# Design review: a minibinder against a bacterial DUF4065 domain-containing protein

The surface that the binder covers on this bacterial DUF4065 domain-containing protein runs from a set of short strands, across helices bearing tryptophan and tyrosine, to a loop rich in aromatic residues with charged side chains nearby. The binder is an 84-residue miniprotein with an N-terminal strand followed by loops and helices.

Target sequence, possibly one domain of the full protein: MHIVDILLLVIKSEPREELRGRTLLQKKIYFLSVLLKENFGFSAHYYGPYSSFVAEHLDGLVNYGVIKEVTESFTTALVERNTFGEIRRHTYSLTDDAAEIWEATQQKPEFQEWNEALQSINERKISQNFNMLSIAAKVHYIISWQGQSTIEEVKQIAEEYGWDVDEDDIENVLSFLKELGLVTTDESDDIPF

Starting binder sequence: MKKIKIDNPEEYPPYKTKENRKLNLKIYKRLVKAIEKLQEEIGPDEVDEREFGRIHRIAMQAKSLEEIDRNLREYLAEILGEEA

Backbone model:
């Protein structure tokens, strides 16, 4: 699967085939890359793990007319705050020019594996909450560098990145990470014999 | 006390060492500083979200922390209309 195929798959799998927000796209592709062991160059950024490689390919597909981008702007005085913290909201959908590419995507031998991985992400309620999905990505990113961590260590490292993540949020996203098979928890302390 | 472990250790790439985590944190702090300077100069509502992606690419393409600092300074000077 090429990044173009993955972008089409992620958008096509959204409700009404419309993906709302560049950061939501980034976080879904982050978890896909983890589940399928692909490297798209994710590293720490202002809103958690981020890939400029993903962003550039999205922008390329928009420029070629394969993906339609609709942009809506907000002001703090006139609209309720966007739950994603964005001042501008970008919505993405496939155009008619995507149809041939999408047919080819579905015929690739890896397609079913990627589609199943995306379904496992999307069937979780947290994947509809962009803010919580972003927290999940931050937490996983930290643990992926540590190998293992306590909740307190995750909080301390998140603070070094300027990521405000409280313990309740960590507990909520741990459930999601466990359900995806990305982490386990050792519920037993070392108890003296 | 609860320990959280990566479920597949073989997904733990060799480059994810403690030393490289410290290096990546230094890179990240430079990214944040560049974004915060841009937001301060033109207002946070005026920063195009694509600027976050450009700043990220500049940092990730550099070969050293010094090169990151130089490239980000030159980029910010260009978009702010300043001399680097």
């Amino acid at each position: 699967m090429h990044i173009v195929d993955i972008l089409l798959l992620v958008i096509k799998s959204e409700p009404r085939e419309e993906l709302r927000g560049r950061t939501l796209l980034q976080k879904k592709i982050y978890f896909l890359s983890v589940l399928l062991k692909e490297n798209f160059g994710f590293s720490a950024h202002y809103y958690g793990p981020y890939s400029s490689f993903v962003a550039e390919h999205l922008d390329g597909l928009v420029n070629y007319g394969v993906i339609k981008e609709v942009t809506e702007s907000f002001t703090t005085a006139l609209v309720e705050r966007n739950t994603f913290g964005e001042i501008r909201r970008h919505t993405y959908s496939l155009t008619d020019d995507a149809a041939e590419i999408w047919e080819a995507t579905q015929q690739k031998p890896e397609f079913q594996e990627w589609n199943e991985a995306l379904q496992s992400i999307n069937e979780r309620k947290i994947s509809q909450n962009f803010n919580m999905l972003s927290i999940a990505a931050k937490v996983h990113y930290i643990i992926s560098w540590q190998g293992q961590s306590t909740i307190e260590e995750v909080k301390q490292i998140a603070e070094e990145y300027g990521w405000d993540v409280d313990e309740d949020d960590i507990e909520n996203v741990l459930s999601f990470l466990k359900e995806l098979g990305l982490v386990t928890t050792d519920e037993s302390d070392d108890i003296p014999f | 006390m609860k320990k959280i472990k990566i479920d597949n250790p073989e997904e733990y790439p060799p480059y994810k060492t403690k030393e490289n985590r410290k290096l990546n944190l230094k890179i990240y702090k430079r990214l944040v500083k560049a974004i915060e300077k841009l937001q301060e100069e033109i207002g946070p509502d005026e920063v195009d979200e694509r600027e976050f992606g450009r700043i990220h690419r500049i940092a990730m393409q550099a070969k050293s922390l010094e090169e990151i600092d130089r490239n980000l300074r030159e980029y910010l000077a260009e978009i702010l209309g300043e001399e680097a």

However plausible they look, the structures and binding effects described here are computed, and none has been measured. Each candidate is made from the baseline, the best design up to that point, and compared with it. The first baseline is the starting design, which cannot be placed on the target with confidence.

## The binder's N-terminus and loops

The first candidate has serine in place of Met1, and its predicted binding is essentially unchanged. A flexible hydrophobic side chain at the tip of the binder's strand becomes small and polar. Neither version settles reliably on the target, so there are no contacts to compare, and Met1 stays.

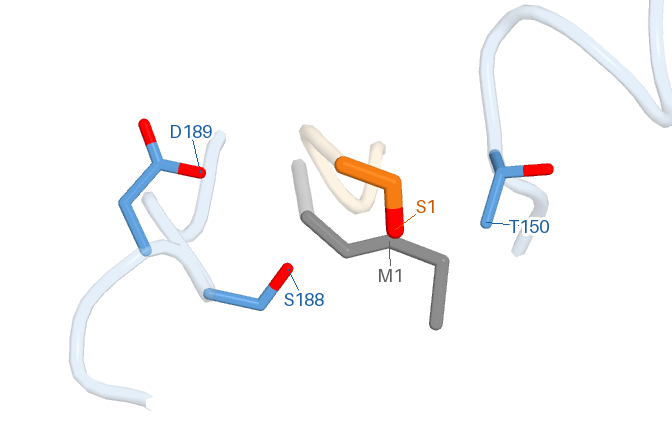
Serine in place of binder Met1 near target Thr150, Ser188 and Asp189, with the old side chain gray, the new one orange and target residues blue. In every panel, a dashed line is a polar contact in that particular model; the text goes by what most predictions agree on, which may be fewer bonds.

Phenylalanine in place of Tyr12, together with alanine in place of Arg50, is predicted to weaken binding. The binder loses a hydroxyl from the loop after its strand and a positive charge from its second helix. With no dependable pose before or after, the loss cannot be assigned to either substitution, and both are dropped.

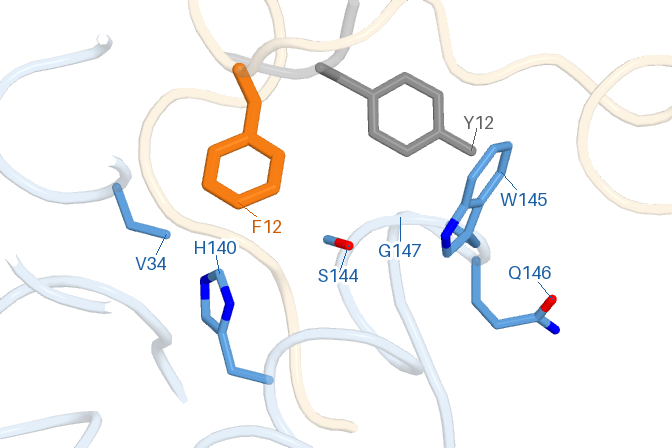
Phenylalanine in place of binder Tyr12, with target His140, Ser144 and Trp145.

With glutamate in place of Asp48, the design is predicted to bind about as well as the baseline. This binder loop residue keeps its charge and gains one methylene of reach. Here a pose does emerge, with Glu48 lying against target Arg88 in a salt bridge, but it brings no clear advantage and Asp48 is retained.

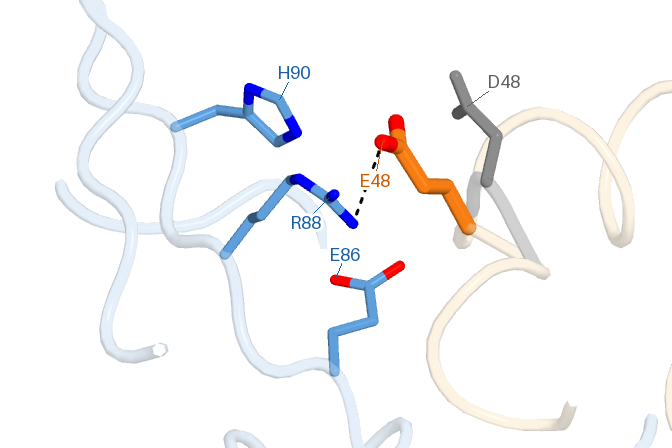
Glutamate in place of binder Asp48, with target Glu86, Arg88 and His90.

The next candidate combines glutamine in place of Glu11 with isoleucine in place of Asp45 and is predicted to bind more weakly. Each substitution removes a negative charge from a binder loop. Lost electrostatic attraction is conceivable, but the placement is too uncertain to show it, and neither substitution is kept.

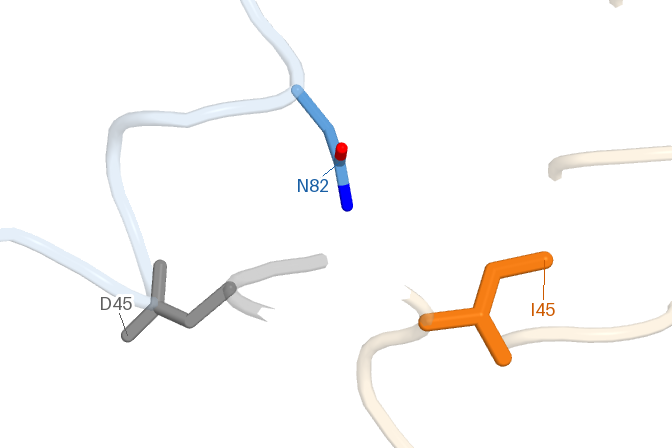
Isoleucine in place of binder Asp45 near target Asn82, with the old binder laid onto the new pose.

Asparagine in place of Met1 makes no appreciable difference to predicted binding. Like serine, the polar amide leaves the binder without a settled position, which suggests that the first side chain is not what limits this design. The starting sequence remains the baseline.

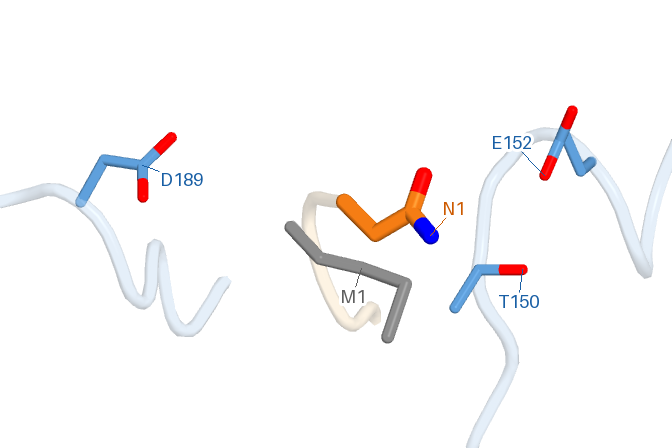
Asparagine in place of binder Met1, with target Thr150, Glu152 and Asp189.

## The binder's strand and helical face

Glutamate in place of Lys5 also leaves predicted binding about level. The substitution reverses a charge on the binder's strand, but the pose is unresolved with either sign, so it says little about which charge this position prefers. Lys5 stays.

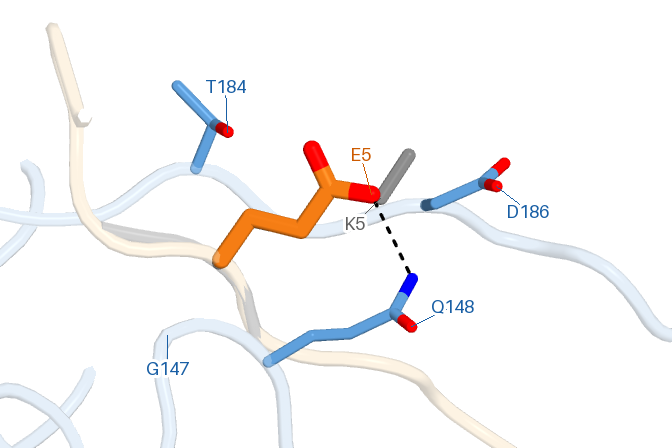
Glutamate in place of binder Lys5, with target Gln148, Thr184 and Asp186.

A candidate with arginine in place of Tyr28 and tryptophan in place of Glu49 is predicted to bind much as the baseline does. The binder's first helix trades a ring for a positive charge, while its second trades an acid for a bulky ring. No trustworthy contacts are available, and opposing effects could be hidden in the pair. Neither is carried forward.

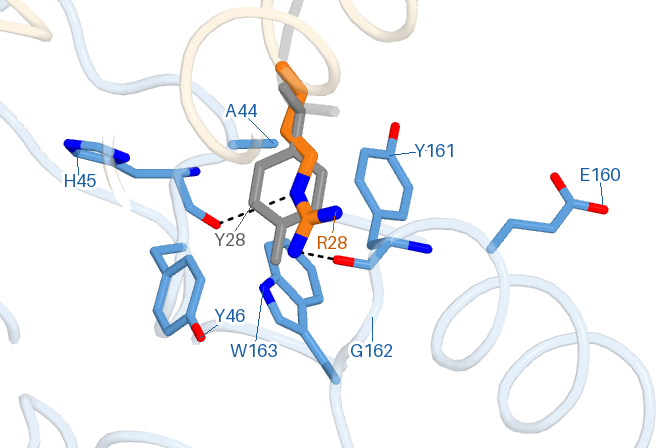
Arginine in place of binder Tyr28, with target His45, Tyr46, Glu160 and Tyr161.

Phenylalanine in place of Lys3 is predicted to strengthen binding greatly. Where the lysine version has no reliable placement, binder Phe3 rests against target Thr150 and Ser188, and its backbone forms a hydrogen bond with the backbone of target Asp186. Lysine could make the same backbone bond, so the likely advantage lies in the side chain: phenylalanine favors strand geometry and offers a flat surface to cover small neighbors on the target's strands. This candidate becomes the baseline.

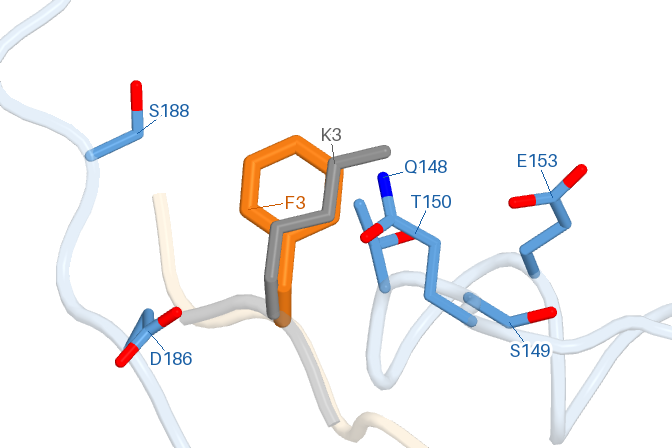
Phenylalanine in place of binder Lys3, with target Thr150, Asp186 and Ser188.

## The target surface around Arg81 and Phe84

With alanine in place of Asp45, predicted binding holds steady. The binder's aspartate forms a salt bridge with target Arg81, whereas alanine only grazes target Ile87 and Arg88. Elsewhere, binder Arg50 gains contact with target Arg22, and binder Gln39 loses its packing against target Phe84. The salt bridge appears dispensable or compensated, and the baseline keeps Asp45.

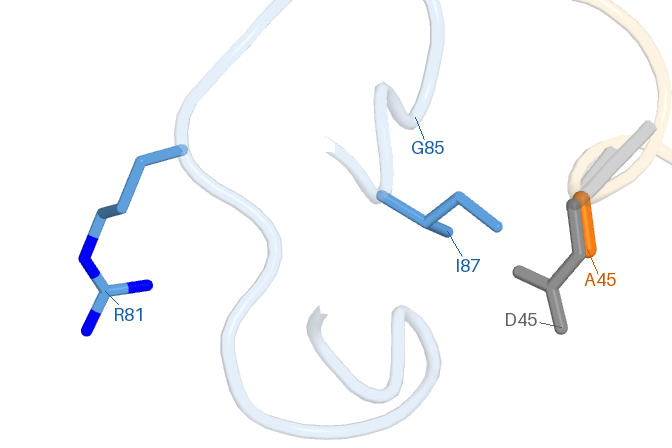
Alanine in place of binder Asp45, with target Arg81, Gly85 and Ile87.

Tyrosine in place of Phe52 is predicted neither to strengthen nor to weaken binding appreciably. Either ring on the binder's second helix sits against target His45 and Tyr46. The tyrosine lacks phenylalanine's contact with target Phe84, and binder Gln39 also loses its hydrogen bond and packing there, which suggests that this target residue contributes little. Phe52 is retained.

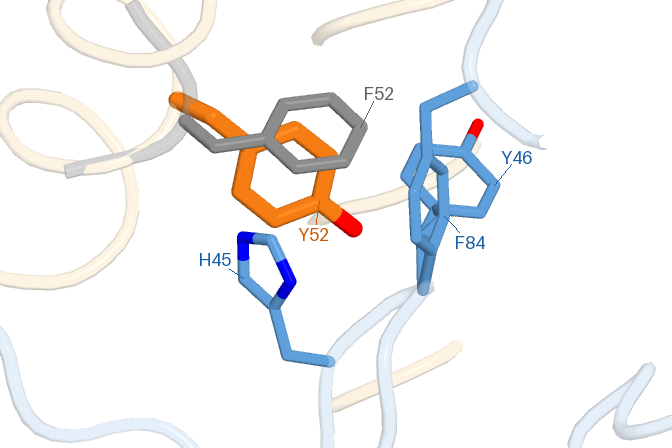
Tyrosine in place of binder Phe52, with target His45, Tyr46 and Phe84.

## The strand pairing

Lysine in place of Phe3, combined with isoleucine in place of Gln39, is predicted to weaken binding severely. In the baseline, binder Phe3 lies on the target's strands, and Gln39 of the binder's first helix hydrogen-bonds to the backbone of target Phe84. The candidate no longer has a dependable pose. Given the earlier result at position 3 alone, the return to lysine is the probable cause, while the effect of Ile39 is unknown. Both are discarded.

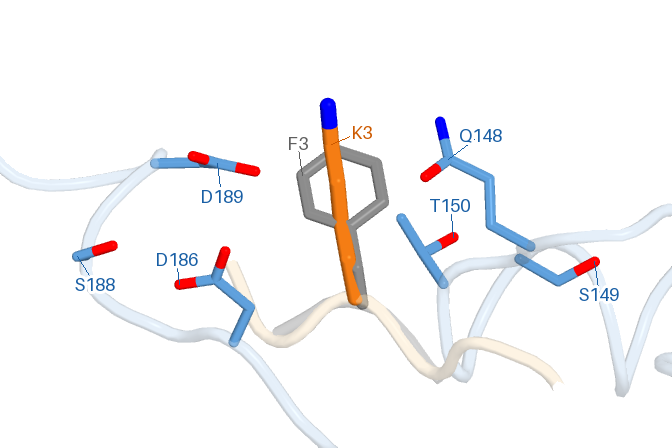
Lysine in place of binder Phe3, with target Thr150, Asp186 and Ser188.

The candidate with histidine in place of Lys2 is predicted to bind far more weakly. Binder Lys2 runs alongside target Ile151, Thr185 and Glu187 and ends in a salt bridge with target Glu171. With histidine, the placement becomes uncertain even though Phe3 is present. The shorter, mostly neutral ring probably cannot replace the reach and charge of lysine, so Lys2 stays.

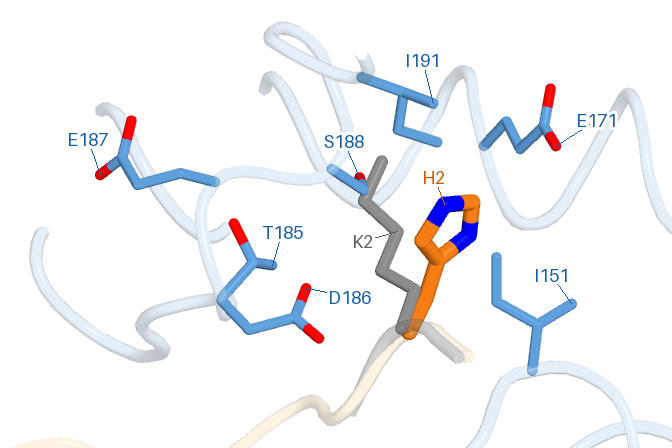
Histidine in place of binder Lys2, with target Ile151, Glu171, Thr185 and Glu187.

## The target patches at Arg22 and Tyr141

Isoleucine in place of Glu49 is predicted to weaken binding. Glutamate on the binder's second helix lies against target Arg22 and pairs with its charge, while isoleucine makes only glancing contact with target His90. Binder Arg21 also loses a backbone hydrogen bond to target Tyr161, and binder Ile35 and Gln39 lose contacts with target Phe84. Depriving the target's arginine of a polar partner is a plausible cause, and the substitution is dropped.

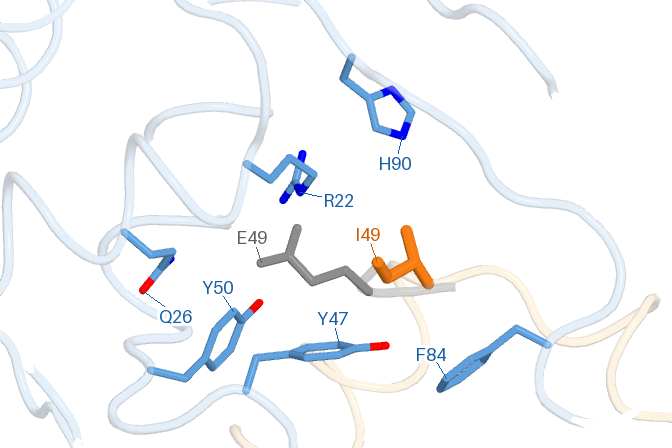
Isoleucine in place of binder Glu49, with target Arg22, Phe84 and His90.

With leucine in place of Asp7 and aspartate in place of Asn24, the design is predicted to bind more tightly. Just past the binder's strand, Leu7 preserves the contacts with target Gly181, Leu182 and Val183, including the backbone hydrogen bond to Leu182, and extends to target Thr184. On the binder's first helix, Asp24 retains the hydrogen bonds to target Tyr141 and Tyr161 and the contact with target Trp145, and now also presses against Tyr141.

Leucine may bury more surface, and a carboxylate may be a better acceptor for tyrosine hydroxyls, but the two effects cannot be separated. The contacts that binder Arg21, Ile35 and Gln39 lose in the Ile49 candidate disappear here too, so they seem inessential. Both substitutions enter the baseline.

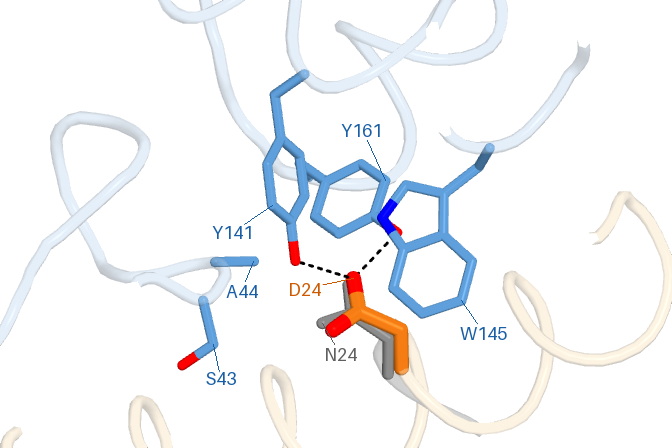
Aspartate in place of binder Asn24, with target Tyr141, Trp145 and Tyr161.

Histidine in place of Glu49 is predicted to strengthen binding. The binder's glutamate forms a salt bridge with target Arg22 but also sits close to the negative charge of target Glu86. Histidine stays against Arg22 and hydrogen-bonds to it, so it plausibly removes the repulsion while keeping the polar contact that isoleucine lacks.

Shifts elsewhere may contribute. Binder Arg21 gains packing and a hydrogen bond with target Tyr161, and binder Leu31 meets target His45. Binder Arg50 escapes the like charge of target Arg22 but gives up salt bridges with target Asp59 and Glu69. His49 is carried forward.

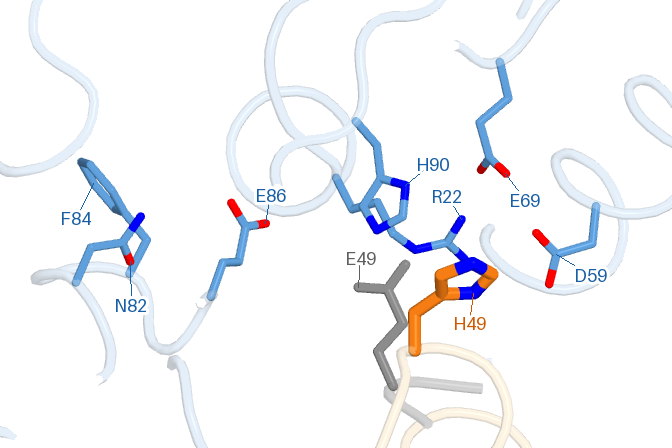
Histidine in place of binder Glu49, with target Arg22, Glu86 and His90.

## The whole interface

The best design overall carries phenylalanine in place of Lys3, leucine in place of Asp7, aspartate in place of Asn24 and histidine in place of Glu49. It is predicted to bind far more tightly than the starting design, with a confidently modelled interface.

Final binder sequence: MKFIKILNPEEYPPYKTKENRKLDLKIYKRLVKAIEKLQEEIGPDEVDHREFGRIHRIAMQAKSLEEIDRNLREYLAEILGEEA

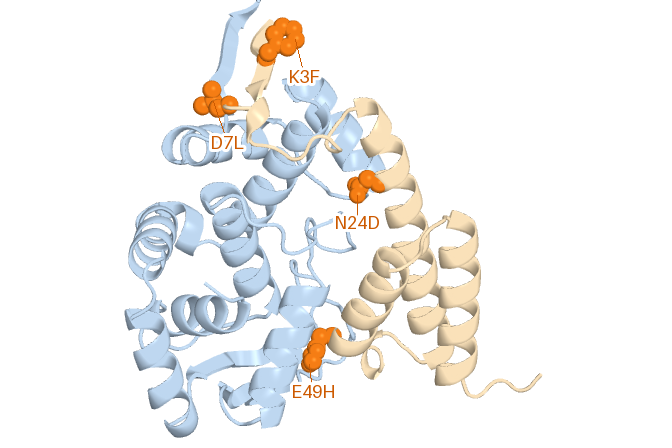
The final complex, with the target pale blue, the binder pale orange and the side chains that differ from the start as orange spheres.

Above all, the predictions favor a binder strand that pairs through its backbone with the target on both sides, at target Gly147 and Ser149 and along target Leu182 to Ser188. They favor an aromatic ring at binder position 3, over target Thr150, and a long, positive side chain at position 2 that reaches target Glu171. Binder Ile4 and Ile6, never varied, supply hydrophobic contact around target Ile143. Leucine at binder position 7 is favored as a pair with aspartate at 24, which accepts hydrogen bonds from target Tyr141 and Tyr161.

At binder position 49, the preference appears to be a polar side chain that engages target Arg22 without bringing negative charge near target Glu86. In the model, binder Tyr28, Phe52 and His56 cover the target loop around His45, while binder Tyr12 and Arg21 engage target His140 and Glu160 respectively. These are reasonable to preserve, though their individual contributions are not established, and position 52 tolerates tyrosine.

The predictions count most heavily against lysine at binder position 3 and histidine at 2, and also against isoleucine at 49. Phenylalanine at 12 with alanine at 50, and glutamine at 11 with isoleucine at 45, are disfavored only as pairs in a design with no settled pose. The favored course is to secure the strand first, then match each helix side chain to all the charges around it.